User: The target is a bacterial DUF523 domain-containing protein.

Target sequence: MQKILISSCLLGHPVRYDGAGKRLQHPILQRWFEQGRLVSLCPEIAGGLGVPRPAAEQQTGGRVITVTGDNVTESFESGARQALLVAQANHCQIAILKARSPSCGNEEVYDGTFSGHLIAGSGVTAKLLTQSGITVFNESQLPQAAQYLRELERLS

Starting nanobody, numbered sequentially: DVQLVESGGGLVQAGGSLRLSCAASGFTFSKAILYWGRQAPGKGREWVSGIASNPSITAYASSVKGRFTISRDNAKNTLYLQMNNLKPEDTALYYCAKLEVTPFGTYSYWGQGTQVTVSS

A model of the two together, with the target as the first chain:
Amino acid sequence: MQKILISSCLLGHPVRYDGAGKRLQHPILQRWFEQGRLVSLCPEIAGGLGVPRPAAEQQTGGRVITVTGDNVTESFESGARQALLVAQANHCQIAILKARSPSCGNEEVYDGTFSGHLIAGSGVTAKLLTQSGITVFNESQLPQAAQYLRELERLS
Amino acid sequence: DVQLVESGGGLVQAGGSLRLSCAASGFTFSKAILYWGRQAPGKGREWVSGIASNPSITAYASSVKGRFTISRDNAKNTLYLQMNNLKPEDTALYYCAKLEVTPFGTYSYWGQGTQVTVSS
């Protein structure tokens, strides 16, 4: 049975930077949870950041900086490596990551100016997982992820 | 109770080597995901290296890759860190940790640490 890596914030855990969990009550996620497919972590917590924590955005050149000016790049990179280690240990080929996050965004991230402006790009964790052969979807792409899961299990 | 006890730290000159050990009890060691972290004076904790239940699956921080090697002996419930070509910036309290992965998230259980001091 294929296991699926998922950002903890999508399951309602209080691991987001503002201390509030977002509970995603999607039927697909509920089914996977009941099937025991979900392997969850917060890459930012795994990398040593607290809750609550200042907002952070990626900079040109790959650094991650908080709104208060602290460089948290190493924490994000460490969290990404832990996420990959967990995914590989559980043989995950699919990850569901939080959209637009500097760690988890798979298609777009904020531009580093703390102005709410989005650009094309990948978060630190999303990039590492993709480079390692794991297919990353966000919470708006659950039907596509479910189709991909069915194809993986049909072919195996 | 999860217990993690580190040993093997000490004072070493730059360019030298040390091997750290972490004796573990209170959980199924062979199924655990384990890692080493370190904390230098006045700094936060830094992740150093991790190893999955399959010992061939490892990862390293960029600052130690090529110099440090993580390994585990499941028969002895012991995690190791071989540290070669040590540098003064490797000076820190080194601790081992067990990563607990649940459907609700991940948590860490920490040892108390062993001091590594690298003199120039």

All structures and binding effects here are computed predictions, not measurements.

What does A52Q in the nanobody's CDR2 do?

Reply: Predicted binding is much weaker. A52 rests against A89 on a target helix, and with glutamine there the complex cannot be modelled reliably. The spot probably has too little room for a long polar side chain.

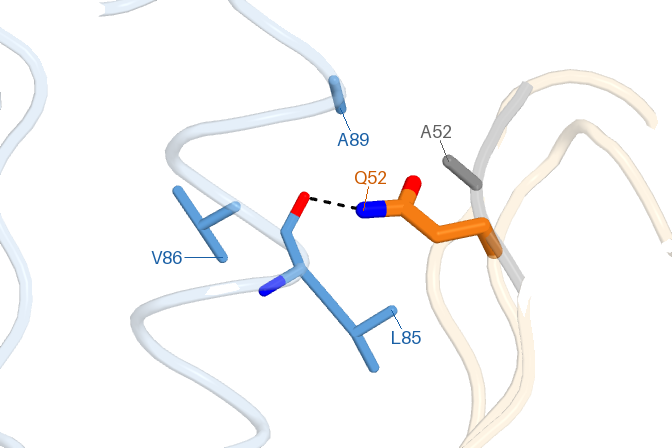
A52Q beside target L85, V86 and A89, with the old side chain gray, the new one orange and target residues blue. Only one of the repeated predictions is pictured each time, with dashes for its possible hydrogen bonds; the discussion ignores those that don't recur across predictions.

User: What about T58L, also in CDR2?

Reply: This mutant ranks better and becomes the best design so far. Both side chains only graze target L85, though leucine may suit that nonpolar neighbour better. Over in CDR3, binder T106 gains a backbone-to-backbone hydrogen bond with target S40, so the benefit could be indirect.

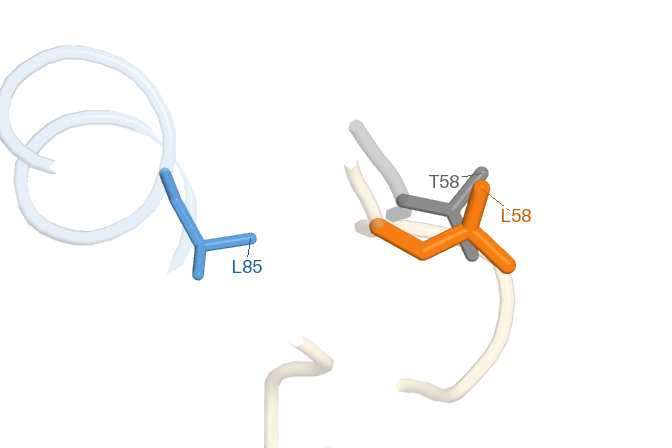
T58L with target L85.

User: With T58L in place, how does T106L fare?

Reply: It scores below the best design so far. T106 hydrogen-bonds to the backbone of target S40 and leans on L41, both in a strand. Leucine gives up those bonds and touches target L41, A46 and V86. The pose shifts: binder F104 reaches target P14, but binder V101 loses target V39 and V86, and binder P103 loses target F33. The extra bulk seems to displace the loop.

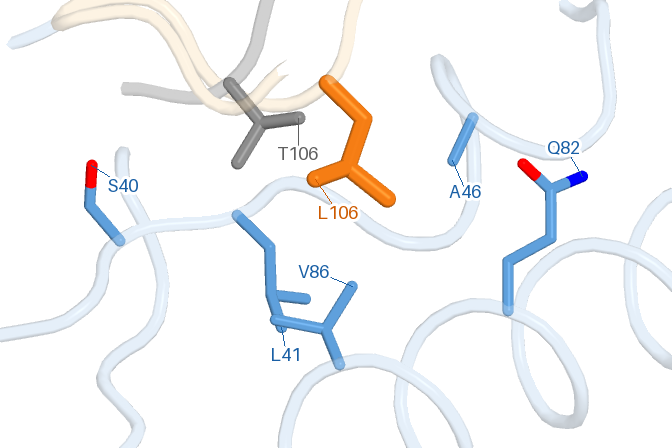
T106L among target S40, L41, A46, Q82 and V86.

User: And L58F/G105S, spanning CDR2 and CDR3?

Reply: Predicted binding is greatly reduced. F58 still just brushes target L85, and S105 keeps glycine's backbone hydrogen bond to target S40, but binder T106 loses its backbone pairing with S40. Either replacement could be responsible.

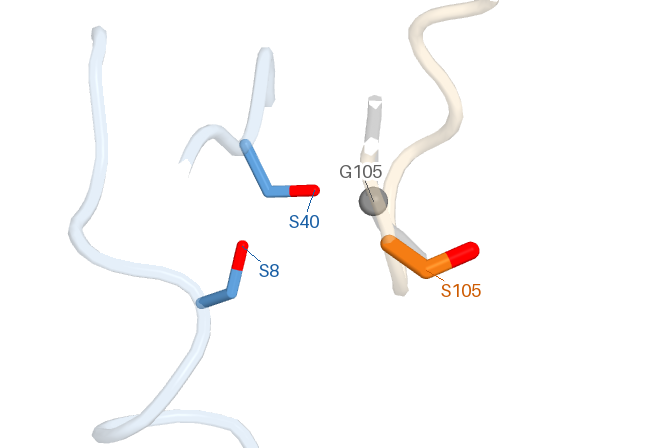
G105S near target S8 and S40.

User: What happens with P103F in CDR3?

Reply: It ranks far worse. P103 sits against target F33 while its backbone hydrogen-bonds to target S40, and the mutant has no convincing binding mode. Proline's compact, rigid ring may hold a loop shape that phenylalanine cannot.

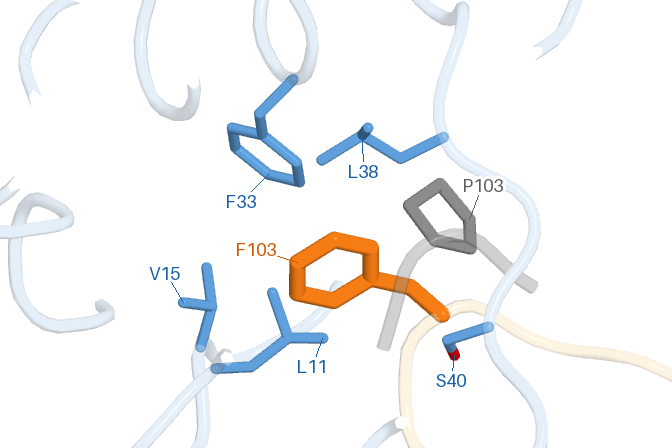
P103F with target L11, V15, F33, L38 and S40.

User: Back in CDR2, what does L58V do?

Reply: It underperforms badly in silico. Leucine's light touch on target L85 gives way to a complex with no dependable placement. So slight a contact does not explain so large a drop. Valine and the original threonine both branch at the beta carbon, which may fit less well here.

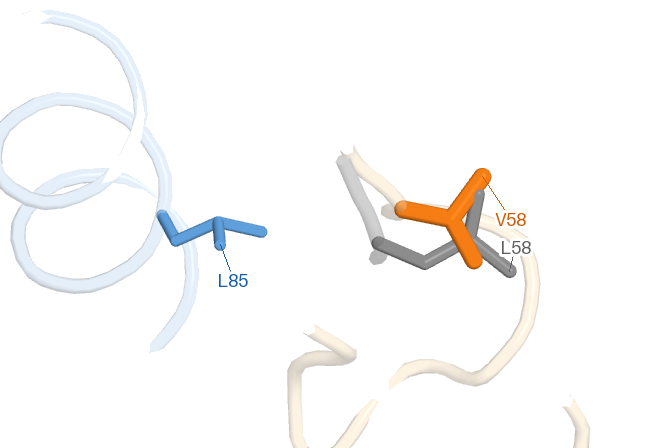
L58V beside target L85.

User: How about L99D/G105L, both in CDR3?

Reply: Predicted binding is much weaker. Beforehand, L99 lies against target Q82 and the G105 backbone bonds to target S40; afterwards, the binder's position is uncertain. Burying a charge or crowding the strand could each be costly, and this pair cannot separate them.

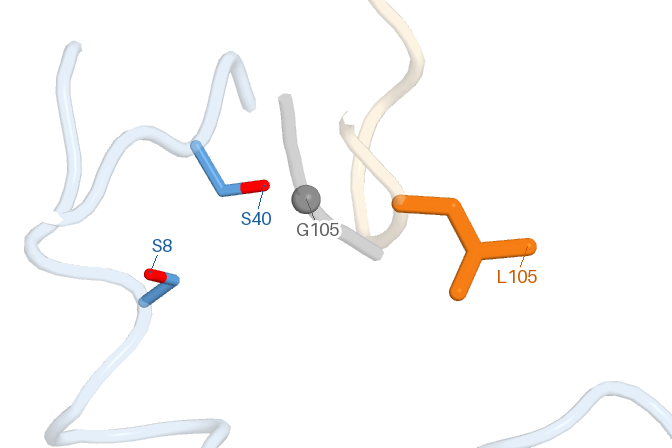
G105L near target S8 and S40.

User: What does T102V do in that loop?

Reply: It ranks worse. Valine retains the backbone hydrogen bond to target S40, but binder T106 loses its own bonds to that residue. Since valine swaps threonine's hydroxyl for a methyl, the hydroxyl may help organize the loop.

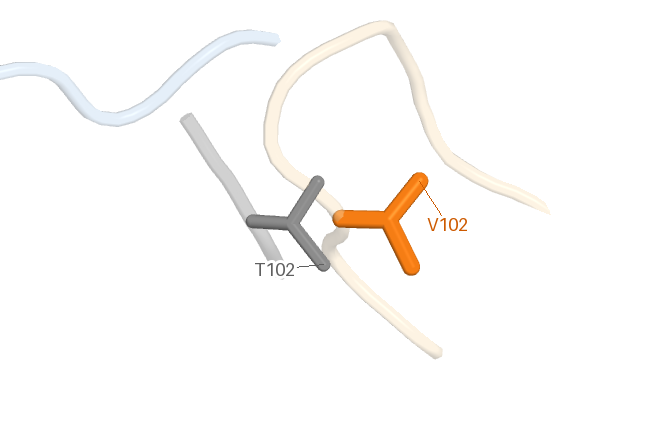
T102V, with no target residue near enough to be drawn.

User: And I57V in CDR2?

Reply: Predicted binding is reduced. Valine contacts Q88 on the target helix as isoleucine does, but binder framework residue W47 loses touch with target S78. A shorter side chain may alter how the nanobody sits along the helix.

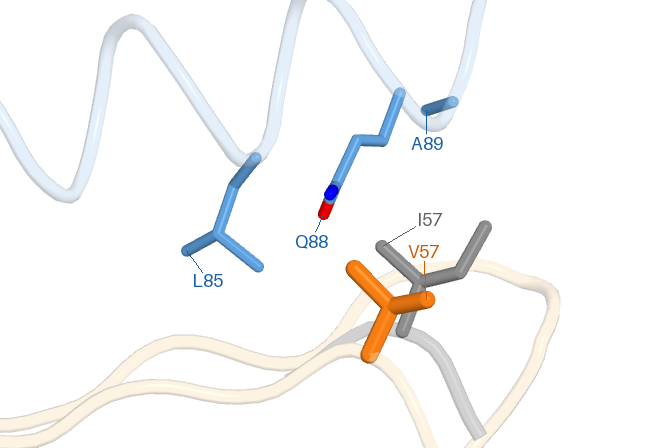
I57V with target L85, Q88 and A89.

User: What about G50N/T106K, in CDR2 and CDR3?

Reply: The pair scores far below the best design so far. G50 skims target L85 and T106 engages target S40 and L41, whereas the mutant yields no trustworthy complex. Both replacements add polar bulk where space may be tight, but neither can be singled out.

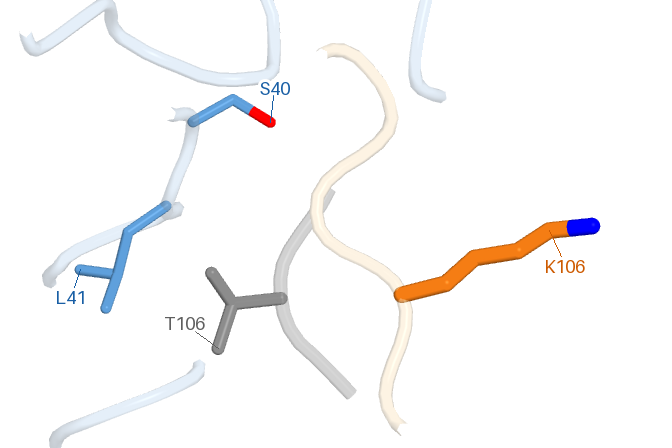
T106K beside target S40 and L41.

User: How does F104Y in CDR3 compare?

Reply: Predicted binding is essentially unchanged, and F104 stays. Either aromatic ring rests on target F33, and the added hydroxyl brings no evident benefit.

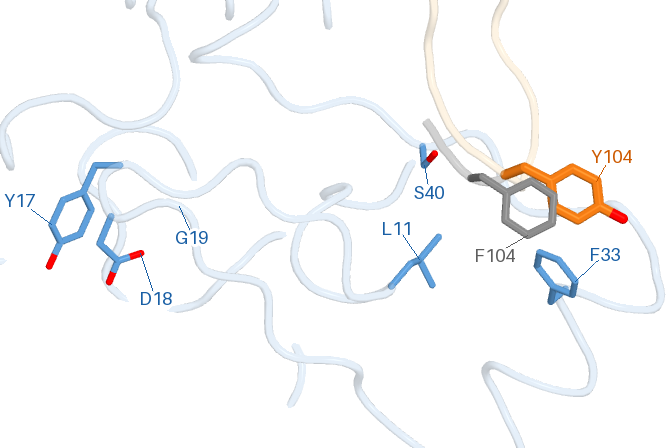
F104Y with target L11, Y17, D18, G19, F33 and S40.

User: And I51L/L99I, in CDR2 and CDR3?

Reply: This mutant underperforms in silico. Position 51 remains in marginal contact with target L85, while position 99 moves from target Q82 to V86. Both replacements preserve size and hydrophobicity, so branching probably matters at one or both sites.

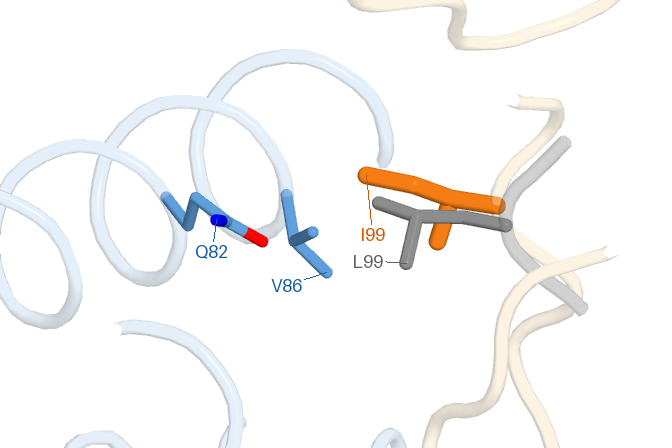
L99I near target Q82 and V86.

User: What comes of T102G/F104R in CDR3?

Reply: It ranks far worse. T102 provides a backbone bond to target S40 and F104 meets target F33, but the mutant has no reliable docked arrangement. Glycine may loosen the loop, arginine may be a poor partner for a nonpolar patch, or both.

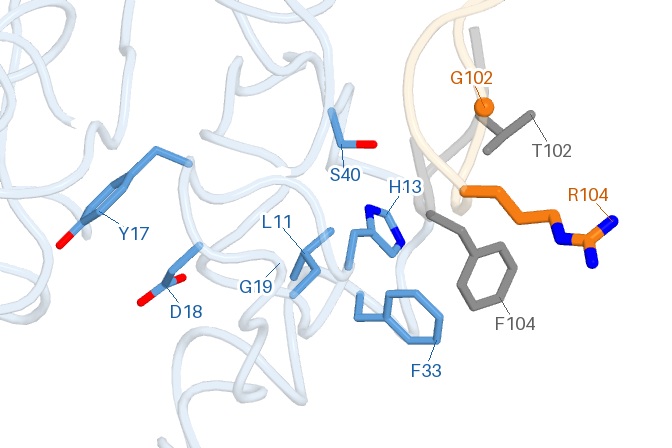
T102G/F104R with target residues including L11, H13, F33 and S40.

User: What does I57L do in CDR2?

Reply: Predicted binding is stronger, making I57L/T58L the best design so far. Leucine keeps the contact with target Q88, and binder A59 now settles against target R81. Given the valine result, both size and shape seem to affect seating on this helix.

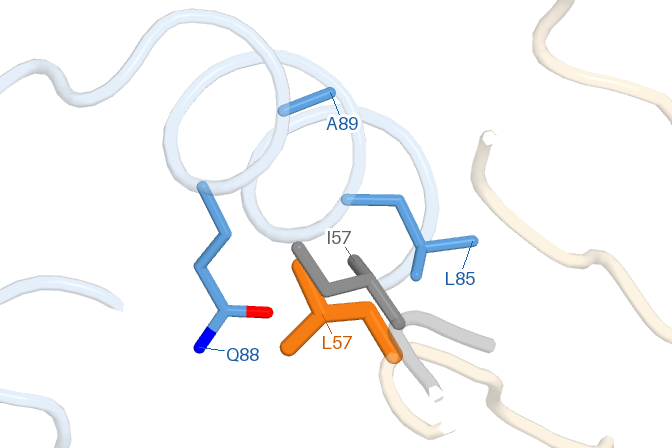
I57L with target L85, Q88 and A89.

User: On that background, what about T106S in CDR3?

Reply: It outperforms the best design so far in silico and is kept. Threonine's hydrogen bonds to target S40 and packing against L41 give way to glancing contacts with target S8, S40, L41 and C42. Meanwhile, binder W47 gains a hydrogen bond to target Q82. The local contacts do not explain the gain, but a smaller residue may let the whole binder settle, consistent with leucine ranking worse here.

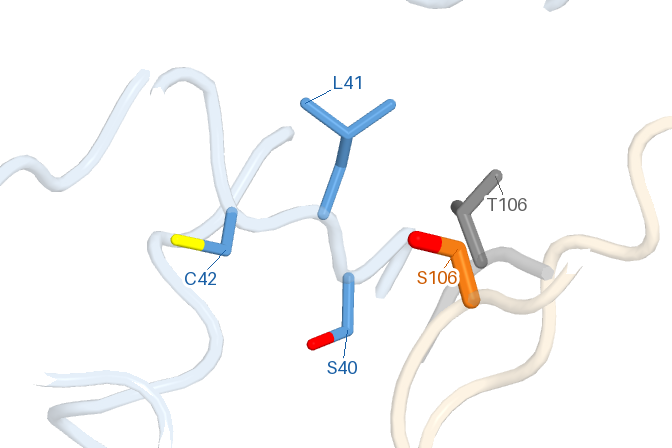
T106S beside target S40, L41 and C42.

User: How does Y35N/G105E, in CDR1 and CDR3, fare?

Reply: Predicted binding is improved, and both replacements carry forward. Y35 grazes target Q82, whereas N35 has no consistent target contact. G105 by now only brushes target S8, H13 and S40, and E105 brushes S8 and S40.

Elsewhere, the backbone of binder F104 switches its hydrogen bond from target H13 to S40, and binder S106 closes in on target L41. Binder W47 loses its hydrogen bond to target Q82, and binder L99 its packing there. A closer fit to the strand may outweigh those losses, though neither replacement can take the credit alone.

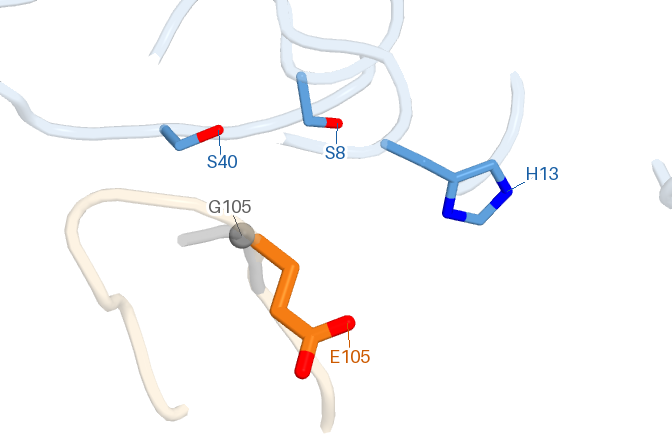
G105E near target S8, H13 and S40.

User: What about I33L in CDR1?

Reply: It ranks about the same, so I33 remains. Isoleucine covers target V86 and A89, while leucine covers L85 and V86, apparently an even trade of nonpolar contacts. Binder E46 also comes near the similarly charged target E74.

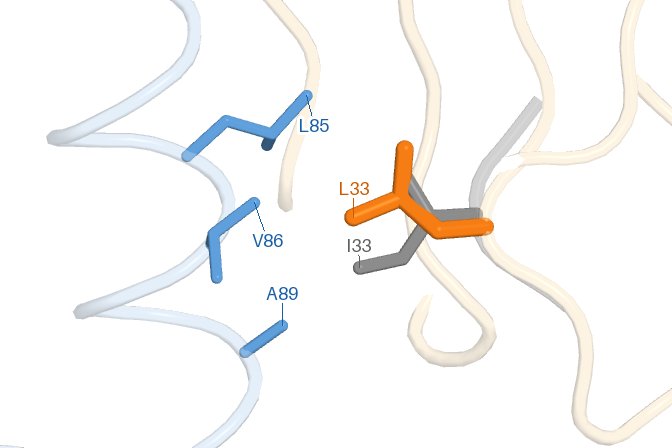
I33L with target L85, V86 and A89.

User: And V101W/E105Y in CDR3?

Reply: Predicted binding is far weaker. Tryptophan keeps valine's contact with target V39 but exchanges target V86 for polar N90. Tyrosine goes beyond glutamate's light touches, lying against target H13 and bonding through its backbone to S40. Binder T102 and P103 gain backbone hydrogen bonds to target S40, yet T102 loses its direct pairing with the S40 backbone. One or both large rings may distort the loop despite the added contacts.

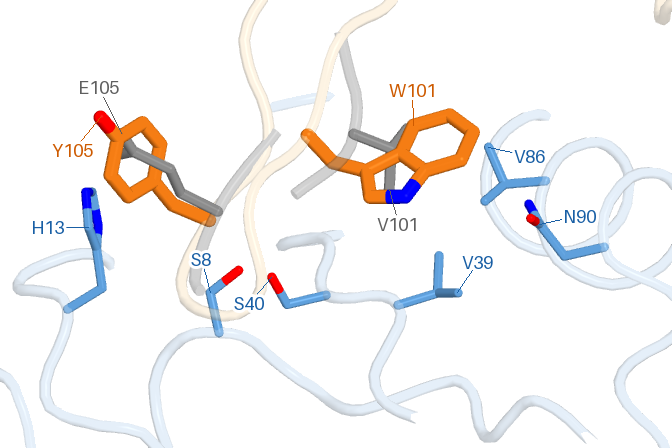
V101W/E105Y among target S8, H13, V39, S40, V86 and N90.

User: Which design is best overall?

Reply: The Y35N/I57L/T58L/G105E/T106S mutant, which ranks far better than the start and has a confidently predicted interface.

Its sequence: DVQLVESGGGLVQAGGSLRLSCAASGFTFSKAILNWGRQAPGKGREWVSGIASNPSLLAYASSVKGRFTISRDNAKNTLYLQMNNLKPEDTALYYCAKLEVTPFESYSYWGQGTQVTVSS

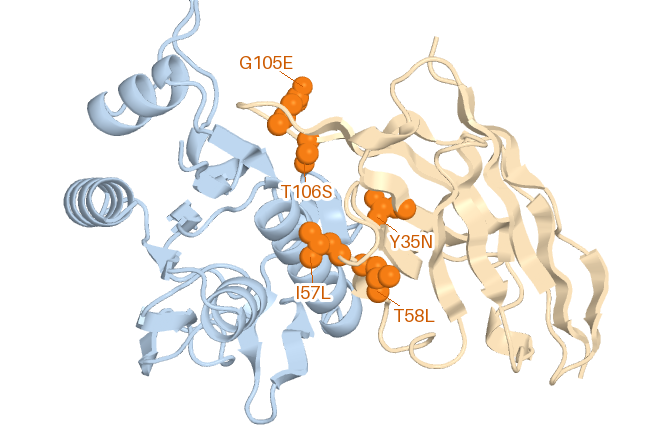
The final complex, with the target pale blue, the binder pale orange and side chains that differ from the start as orange spheres.

User: What does this target want from a binder?

Reply: The predictions favor a binder that engages both a helix and a strand. Along the helix, binder W47 lies across target S78, R81 and Q82, binder I33 covers V86 and A89, binder L57 meets Q88, and binder S62 hydrogen-bonds to E74. Leucine is preferred at binder positions 57 and 58, isoleucine or leucine serves at 33, and small alanine suits 52.

At the strand, the backbones of binder T102 and F104 hydrogen-bond to target S40. Binder V101 bridges target V39 and V86, binder P103 and F104 cover target F33, with F104 also reaching L11, and binder S106 rests on target L41. The favored loop has threonine at 102, proline at 103, an aromatic ring at 104 and a small polar residue at 106. Binder N35 and E105 are supported only together.

The predictions disfavor glutamine at 52, valine at 57, 58 or 102, phenylalanine at 103 and leucine at 106. Tryptophan at 101 and charges at 99, 104 or 106 also look risky, though they appear only in paired replacements.